Q: What is the target?

A: It is RelE, an addiction module toxin from the Parcubacteria group, or possibly one domain of it. The binder is an antibody Fv. All structures and binding effects here are computed, not measured.

Q: The target's sequence is: MTLWHIEFSEEAENDVESLDKAIRKRVFNTLERLETHFDDMVPMPLGGLWKGFFKLRVGDWRIIHKVRTIENVLMIHYIDRGDKIYKRKK

The starting design is: VH: QVKLVESGGGVVQPGRSLRLSCEASGFTFKDFDMHWVRQAPGKGLEWVAVIKSDGNRKYYADSVKGRFTISRDNSKNTVFMQMDSLRAEDTAVYYCHRTKWPGGQYYDYWGQGTLVTVSS VL: DIQMTQSPSTLSASVGDRVTITCRASQSVSLQLAWYQQKAGKAPKLLIYKASVLESGVPSRFSGSGSETDFTLTISSLQPDDVATYYCQQDFLRPYTFGQGTKVEIK

Computed backbone of the complex, before any changes:
């Protein structure tokens, strides 16, 4: 089993700070599942301007991430509502 | 063999400055994030700062933000910490360390530390 | 900031005893929790990373468990060489905070 690690971008840290407590808890639970079960999860790749990125769904919210395979790092780029996430700067 | 050697500590008065150095060997220094952690005498550990391998992304604990500046020189395998406006609360042994992976996780090698004493 | 609270602050036990130290995070840190051992006058040494993975060269009597907010370091049979202060640290979300430490002594 590969040991994966979560790392947050500065933007994702700011996004976490703005979440209410209930959503933050669900996001962190989802990130734990990503970290521990990444090899077993079905990827949801993005296209267009977001080519090379993936998303996870948490209710109305999305976690945009990128895989740094050599470092075994799951880089969390953005956490935002689904209707807003694709307007963010890549 | 990974080796980290801190230097630059000493006794200074409040308001003065010191510059710490940490010289690294035994690994590809430019690829690793580097951190400073401090320990006040008889107290626990406190994370102070990180500089990412790119040399540009730098993050600080609130207790030192605006007063301390971390930097690195990859040609000399050295990380620095410029400590300005020192306070009594900054009295501590300062350790540099690398991460276990290039991505900035877990501190597998620690230097011996360098003591900074801030007193009148 | 994520606060890390260790319990107990000081622990006295006999050689051969099972010792358990706990670390609680104020919010989830996933599995991104490390344990360090610090002997008097020395720099800390990494014991366990990723909550439960032993660092190379660490005796098998040390083990770690837990996830999210509640973590445990166990020494299955305490030895004189294990007299030290133990710290947990999360490296999930900056700033990467440490617990206040647990001092382990021999009775």
């Amino acid at each position: 089993m590969t040991l994966w690690h979560i790392e947050f971008s500065e933007e994702a840290e700011n996004d976490v700070e703005s979440l209410d407590k209930a959503i933050r808890k669900r996001v962190f639970n989802t990130l734990e599942r990503l970290e521990t079960h990444f090899d077993d999860m079905v990827p949801m790749p993005l296209g267009g301007l977001w080519k090379g990125f993936f998303k996870l769904r948490v209710g109305d919210w999305r976690i945009i991430h990128k895989v740094r395979t050599i470092e075994n790092v799951l880089m969390i780029h953005y956490i935002d509502r689904g209707d807003k996430i694709y307007k963010r700067k890549k | 063999q990974v080796k980290l050697v801190e230097s630059g500590g000493g006794v200074v008065q409040p308001g003065r400055s010191l510059r710490l150095s940490c010289e690294a060997s035994g690994f590809t220094f430019k690829d690793f994030d580097m951190h400073w952690v401090r320990q006040a005498p008889g107290k626990g550990l406190e994370w102070v700062a990180v500089i990412k391998s790119d040399g540009n992304r730098k993050y600080y604990a609130d207790s030192v933000k605006g007063r301390f500046t971390i930097s690195r020189d990859n040609s000399k395998n050295t990380v620095f910490m410029q400590m300005d406006s020192l306070r009594a609360e900054d009295t501590a042994v300062y350790y540099c360390h690398r991460t276990k992976w290039p991505g900035g996780q877990y501190y597998d090698y620690w230097g011996q530390g360098t003591l900074v004493t801030v007193s009148s | 900031d994520i606060q890390m609270t260790q319990s107990p602050s000081t622990l006295s036990a006999s050689v051969g005893d099972r010792v358990t130290i706990t670390c609680r995070a104020s919010q989830s840190v996933s599995l991104q929790l490390a344990w360090y051992q610090q002997k008097a006058g020395k720099a800390p040494k990494l014991l366990i990373y990723k909550a439960s993975v032993l660092e190379s060269g660490v005796p098998s009597r040390f083990s770690g468990s837990g996830s999210e907010t509640d973590f445990t370091l166990t020494i299955s049979s305490l030895q004189p060489d294990d007299v030290a202060t133990y710290y947990c640290q999360q490296d999930f979300l900056r700033p990467y905070t440490f617990g206040q430490g647990t001092k382990v002594e021999i009775k």

Where is the site?

A: It spans the target's strand from H5 to F8, the helix carrying E13 and the helical face from K21 to T36, with I70 to N72 alongside. Binder residues are marked HC for heavy chain or LC for light chain, and unmarked residues are the target's. Numbering is sequential along each chain.

Q: What's the binding outcome of LC L31R?

A: A large predicted reduction. LC L31, in CDR-L1, rests against target T36, and with arginine there the complex has no reliable modelled arrangement. A long, charged side chain may suit that contact poorly. The starting design remains the running best.

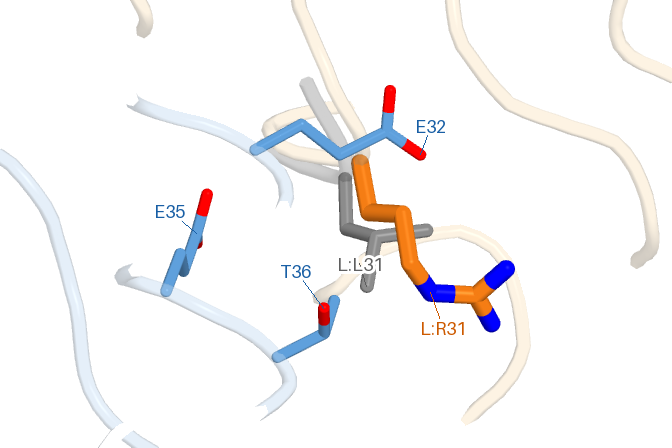
LC L31R is laid onto the earlier pose, with the old side chain gray, the new one orange and target E32, E35 and T36 blue. Here and below, any dashes link polar atoms that lie close in one sampled model; the text goes by what most predictions agree on, which may be fewer bonds.

Q: Does binding survive LC L93F intact?

A: Yes, and it is predicted to improve. In CDR-L3, the leucine touches target F8 and E13. Phenylalanine keeps those contacts and also reaches V16 and F28, so its larger ring probably fills this mostly hydrophobic patch better. This mutant becomes the running best.

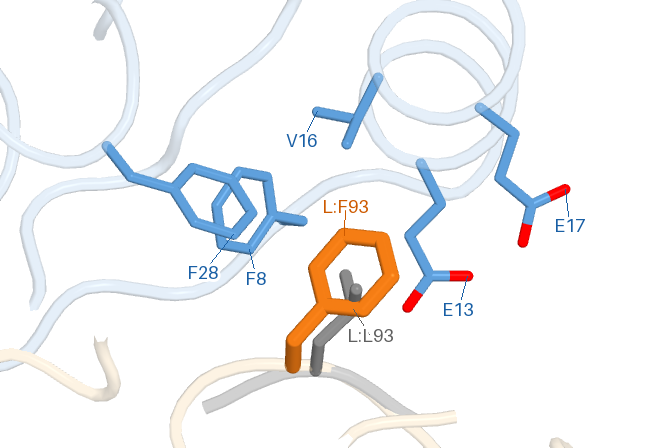
LC L93F is shown with target F8, E13, V16 and F28.

Q: Does LC S30D/D91S confer improved recognition of the target?

A: No, predicted recognition worsens sharply, and no dependable pose emerges. LC S30 lies against target E32 and hydrogen-bonds to E35, while LC D91 only grazes I6. Those glutamates plausibly repel an aspartate, but the effects of the paired changes cannot be separated. Neither is kept.

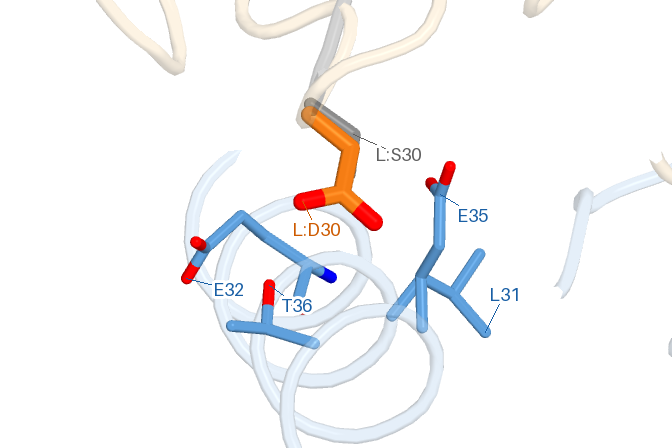
LC S30D is laid onto the earlier pose beside target E32, E35 and T36.

Q: What's the binding outcome of LC Q32N?

A: A predicted reduction, so glutamine stays. LC Q32 fits against target H5, I6 and E35 and hydrogen-bonds to the I6 backbone. Asparagine keeps the bond but loses the packing, probably because it is a carbon shorter. LC F92 also leaves target L31, although HC Y59 gains contact with E10.

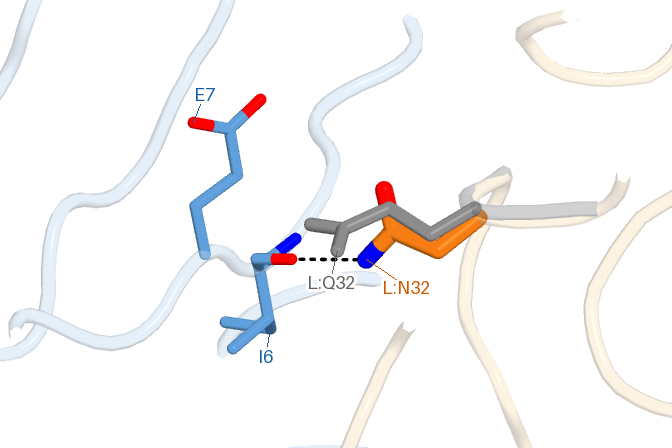
LC Q32N is shown near target I6 and E7, with the old binder laid onto the new pose.

Q: Does binding survive LC R94H intact?

A: No, it is predicted to weaken greatly, and the Fv cannot be placed with confidence. LC R94 lies along target E13, forms a salt bridge with it and hydrogen-bonds to the F8 backbone. Histidine, shorter and mostly neutral, presumably lacks the reach and charge for that. Arginine stays.

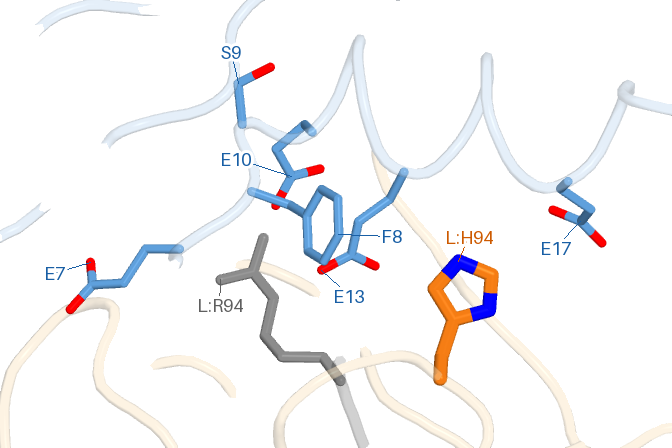
LC R94H is shown with target F8, E10 and E13.

Q: Does HC P102K confer improved recognition of the target?

A: Yes, modelled recognition improves. This CDR-H3 proline only brushes target E71, and lysine only brushes I70 and E71. The gains appear elsewhere: HC W101 hydrogen-bonds to the target's N72 backbone, and LC Q32 and LC K50 to H5. Removing proline may let the loop settle, and a positive charge may suit E71. The change joins LC L93F in the running best.

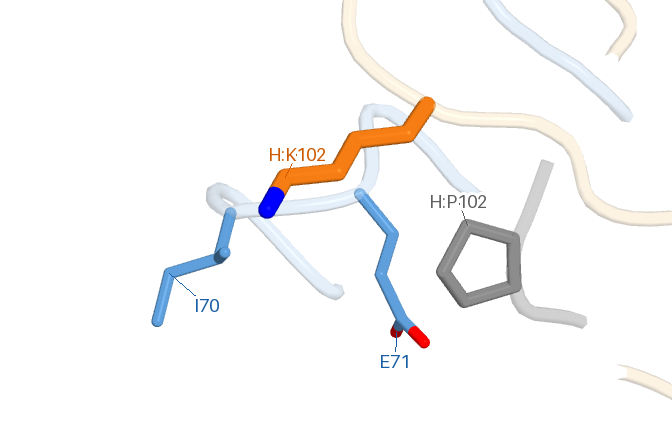
HC P102K is shown near target I70 and E71, with the old binder laid onto the new pose.

Q: What's the binding outcome of LC F93R?

A: A large computed reduction, with no trustworthy pose. In the running best, the ring sits against target F8, E13 and V16. Arginine could in principle pair with E13, but the patch seems to need hydrophobic bulk more than charge. Phenylalanine is retained.

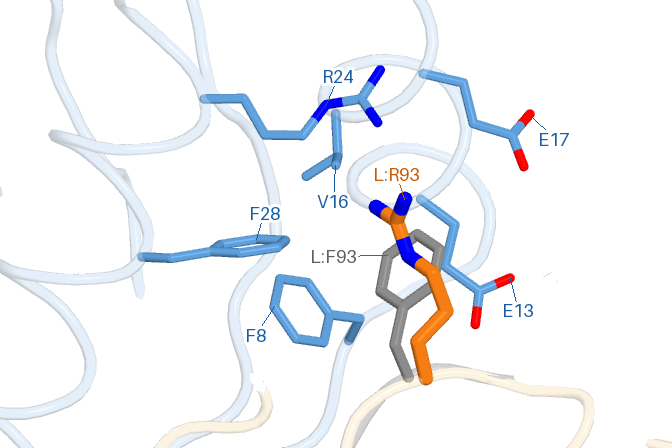
LC F93R is laid onto the earlier pose among target F8, E13, V16 and F28.

Q: Does binding survive LC F92Y intact?

A: No, predicted binding weakens severely. LC F92 nestles among target I6, F8, F28 and L31. Tyrosine adds a hydrogen bond to the F28 backbone but loses target L31, and LC K50 loses target L3. The bond probably fails to repay the cost of fitting a hydroxyl into a nonpolar pocket. The change is dropped.

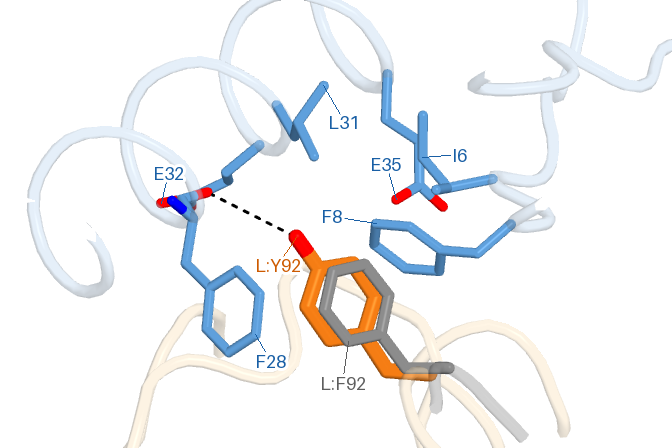
LC F92Y is shown with target I6, F8, F28 and L31.

Q: Does LC D91N confer improved recognition of the target?

A: No; predicted recognition is essentially unaffected. Aspartate and asparagine both make only glancing contact with target H5, suggesting that the charge here matters little. The running best keeps aspartate.

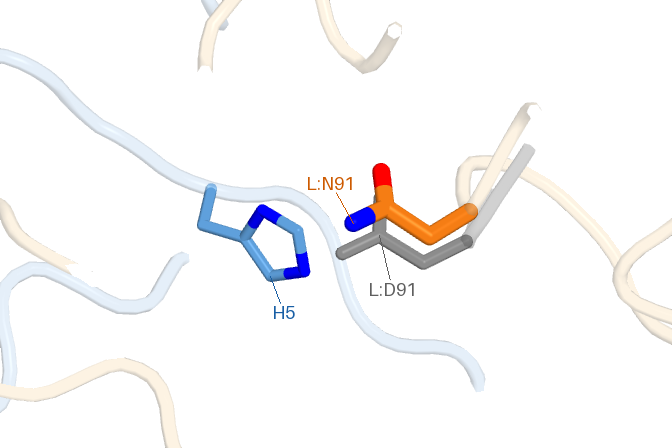
LC D91N is shown beside target H5.

Q: What's the binding outcome of HC G103P?

A: A modelled reduction. Glycine skims target T2, I70, E71 and N72, whereas proline makes no lasting contact. HC W101 also loses its packing against target L3 and H5 and its bond to the N72 backbone. The loop may need a backbone shape that proline forbids, and glycine stays.

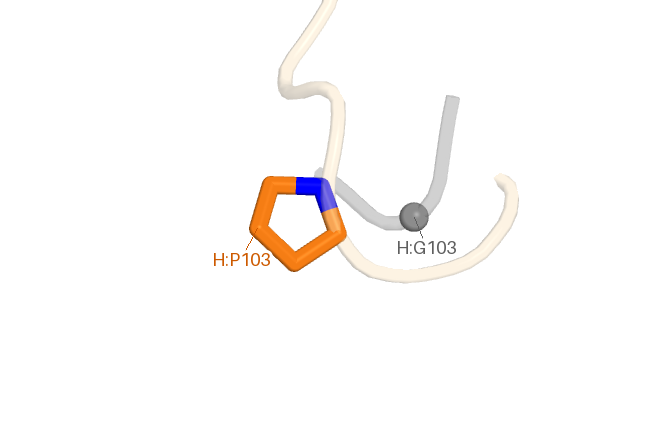
HC G103P is shown with the old binder laid onto the new pose and no target residue close enough to draw.

Q: Does binding survive LC Q32Y intact?

A: No, it is expected to weaken greatly. Tyrosine keeps glutamine's packing and its bond to the target's I6 backbone, and trades a hydrogen bond to H5 for one to E35. HC W101 gains a bond to H5 but loses L3 and the N72 backbone, and LC S30 comes away from E32. The bulky ring may displace its neighbours. With asparagine also worse, glutamine seems the best fit and stays.

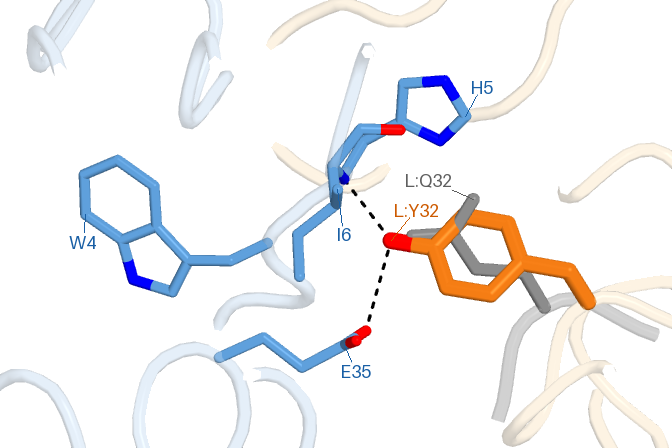
LC Q32Y is shown with target H5, I6 and E35.

Q: Does HC R57L confer improved recognition of the target?

A: No; computed recognition is about the same. HC R57, in CDR-H2, forms a salt bridge with target E7 but sits near the like-charged R68. Leucine has no persistent contact, so losing both attraction and repulsion may even out. HC K100 also gains a salt bridge to target E71. The running best is unchanged.

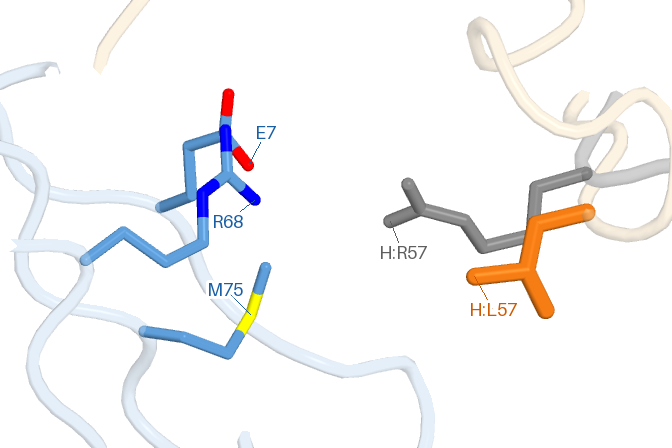
HC R57L is shown with target E7, R68 and M75.

Q: What's the binding outcome of LC S30R?

A: A large predicted reduction. Arginine still touches target E32 and replaces serine's hydrogen bond to E35 with a salt bridge. However, LC L31 loses T36, LC Q32 loses E35, and LC K50 loses its bond to H5. The charge suits this acidic surface, but the bulk apparently disturbs nearby contacts. Serine stays.

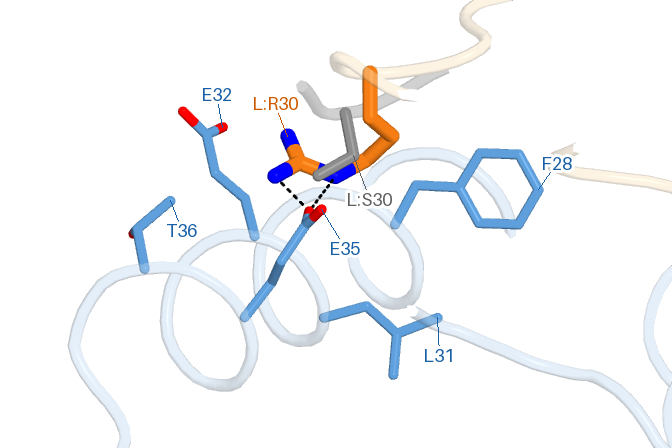
LC S30R is shown with target E32, E35 and T36.

Q: Does binding survive HC R57S/LC S30G intact?

A: No, modelled binding weakens greatly and the Fv shifts position. HC S57 bonds to target E10 instead of E7, and LC G30 gives up E32 and E35, merely grazing F28. HC K52 switches its salt bridge from E7 to E13, HC D54 nears the like-charged E10, LC L31 meets E32, and HC W101 loses L3 and N72. Losing the LC S30 hydrogen bond may allow the slide, but neither change is isolated. Both are dropped.

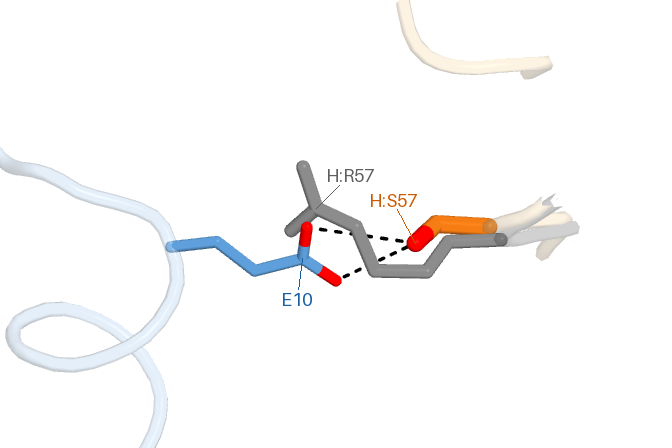
HC R57S is shown near target E10, with the old binder laid onto the new pose.

Q: Does HC G55L/LC Q27W confer improved recognition of the target?

A: Yes, predicted recognition improves, and this mutant becomes the running best. LC Q27 hydrogen-bonds to target R24, whereas tryptophan spreads across K21, R24, K25 and F28. An indole suits both an aromatic neighbour and the long side chains of lysine and arginine. HC position 55 has no stable contact before or after, and HC R57 loses its salt bridge to E7. The contacts point toward tryptophan, but the gain can be credited only to the pair.

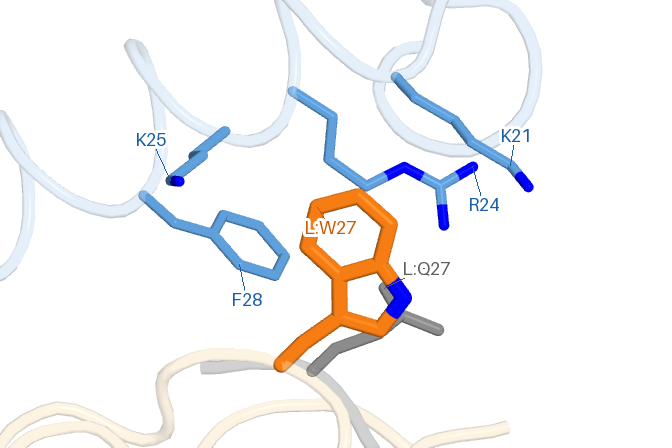
LC Q27W is shown with target K21, R24, K25 and F28.

Q: Which design is best overall?

A: The one carrying HC G55L/P102K and LC Q27W/L93F. It is predicted to bind far better than the start, with a confidently modelled interface. Its sequence is: VH: QVKLVESGGGVVQPGRSLRLSCEASGFTFKDFDMHWVRQAPGKGLEWVAVIKSDLNRKYYADSVKGRFTISRDNSKNTVFMQMDSLRAEDTAVYYCHRTKWKGGQYYDYWGQGTLVTVSS VL: DIQMTQSPSTLSASVGDRVTITCRASWSVSLQLAWYQQKAGKAPKLLIYKASVLESGVPSRFSGSGSETDFTLTISSLQPDDVATYYCQQDFFRPYTFGQGTKVEIK

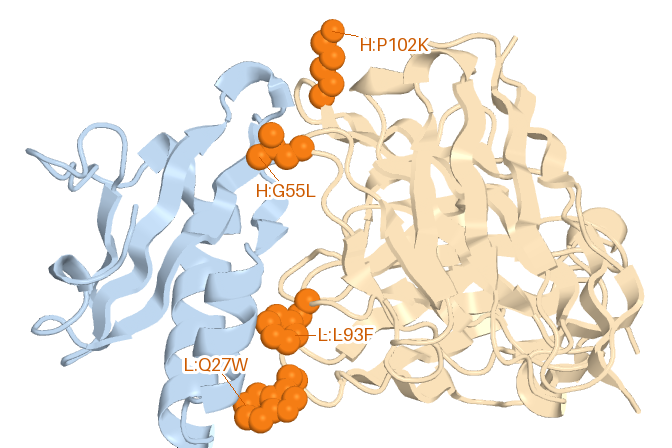
The whole final complex is shown with the target pale blue, the binder pale orange and side chains that differ from the start as orange spheres.

Q: What does this target want from a binder?

A: The predictions favor an interface carried mainly by the light chain. Phenylalanines at LC 92 and LC 93 cover the hydrophobic patch around target F8 and F28, and LC R94 supplies the reach and charge for E13. Near target E35, they favor a small hydrogen-bonding serine at LC 30, leucine at LC 31 and glutamine at LC 32, with LC K50 providing a salt bridge. Tryptophan at LC 27 appears to extend the packing, though its support comes only together with HC G55L.

In the heavy chain, they favor lysine at HC 102 and glycine at HC 103 over proline, with HC W101 against target H5. HC K52 and HC D54 pair with target E7 and R68, while the single changes at HC 57 and LC 91 matter little.

They disfavor a hydroxyl or charge in the hydrophobic patch, arginine at LC 30 or LC 31, and a shorter or bulkier side chain at LC 32. Here, a new hydrogen bond or salt bridge is a poor trade when it costs the surrounding packing.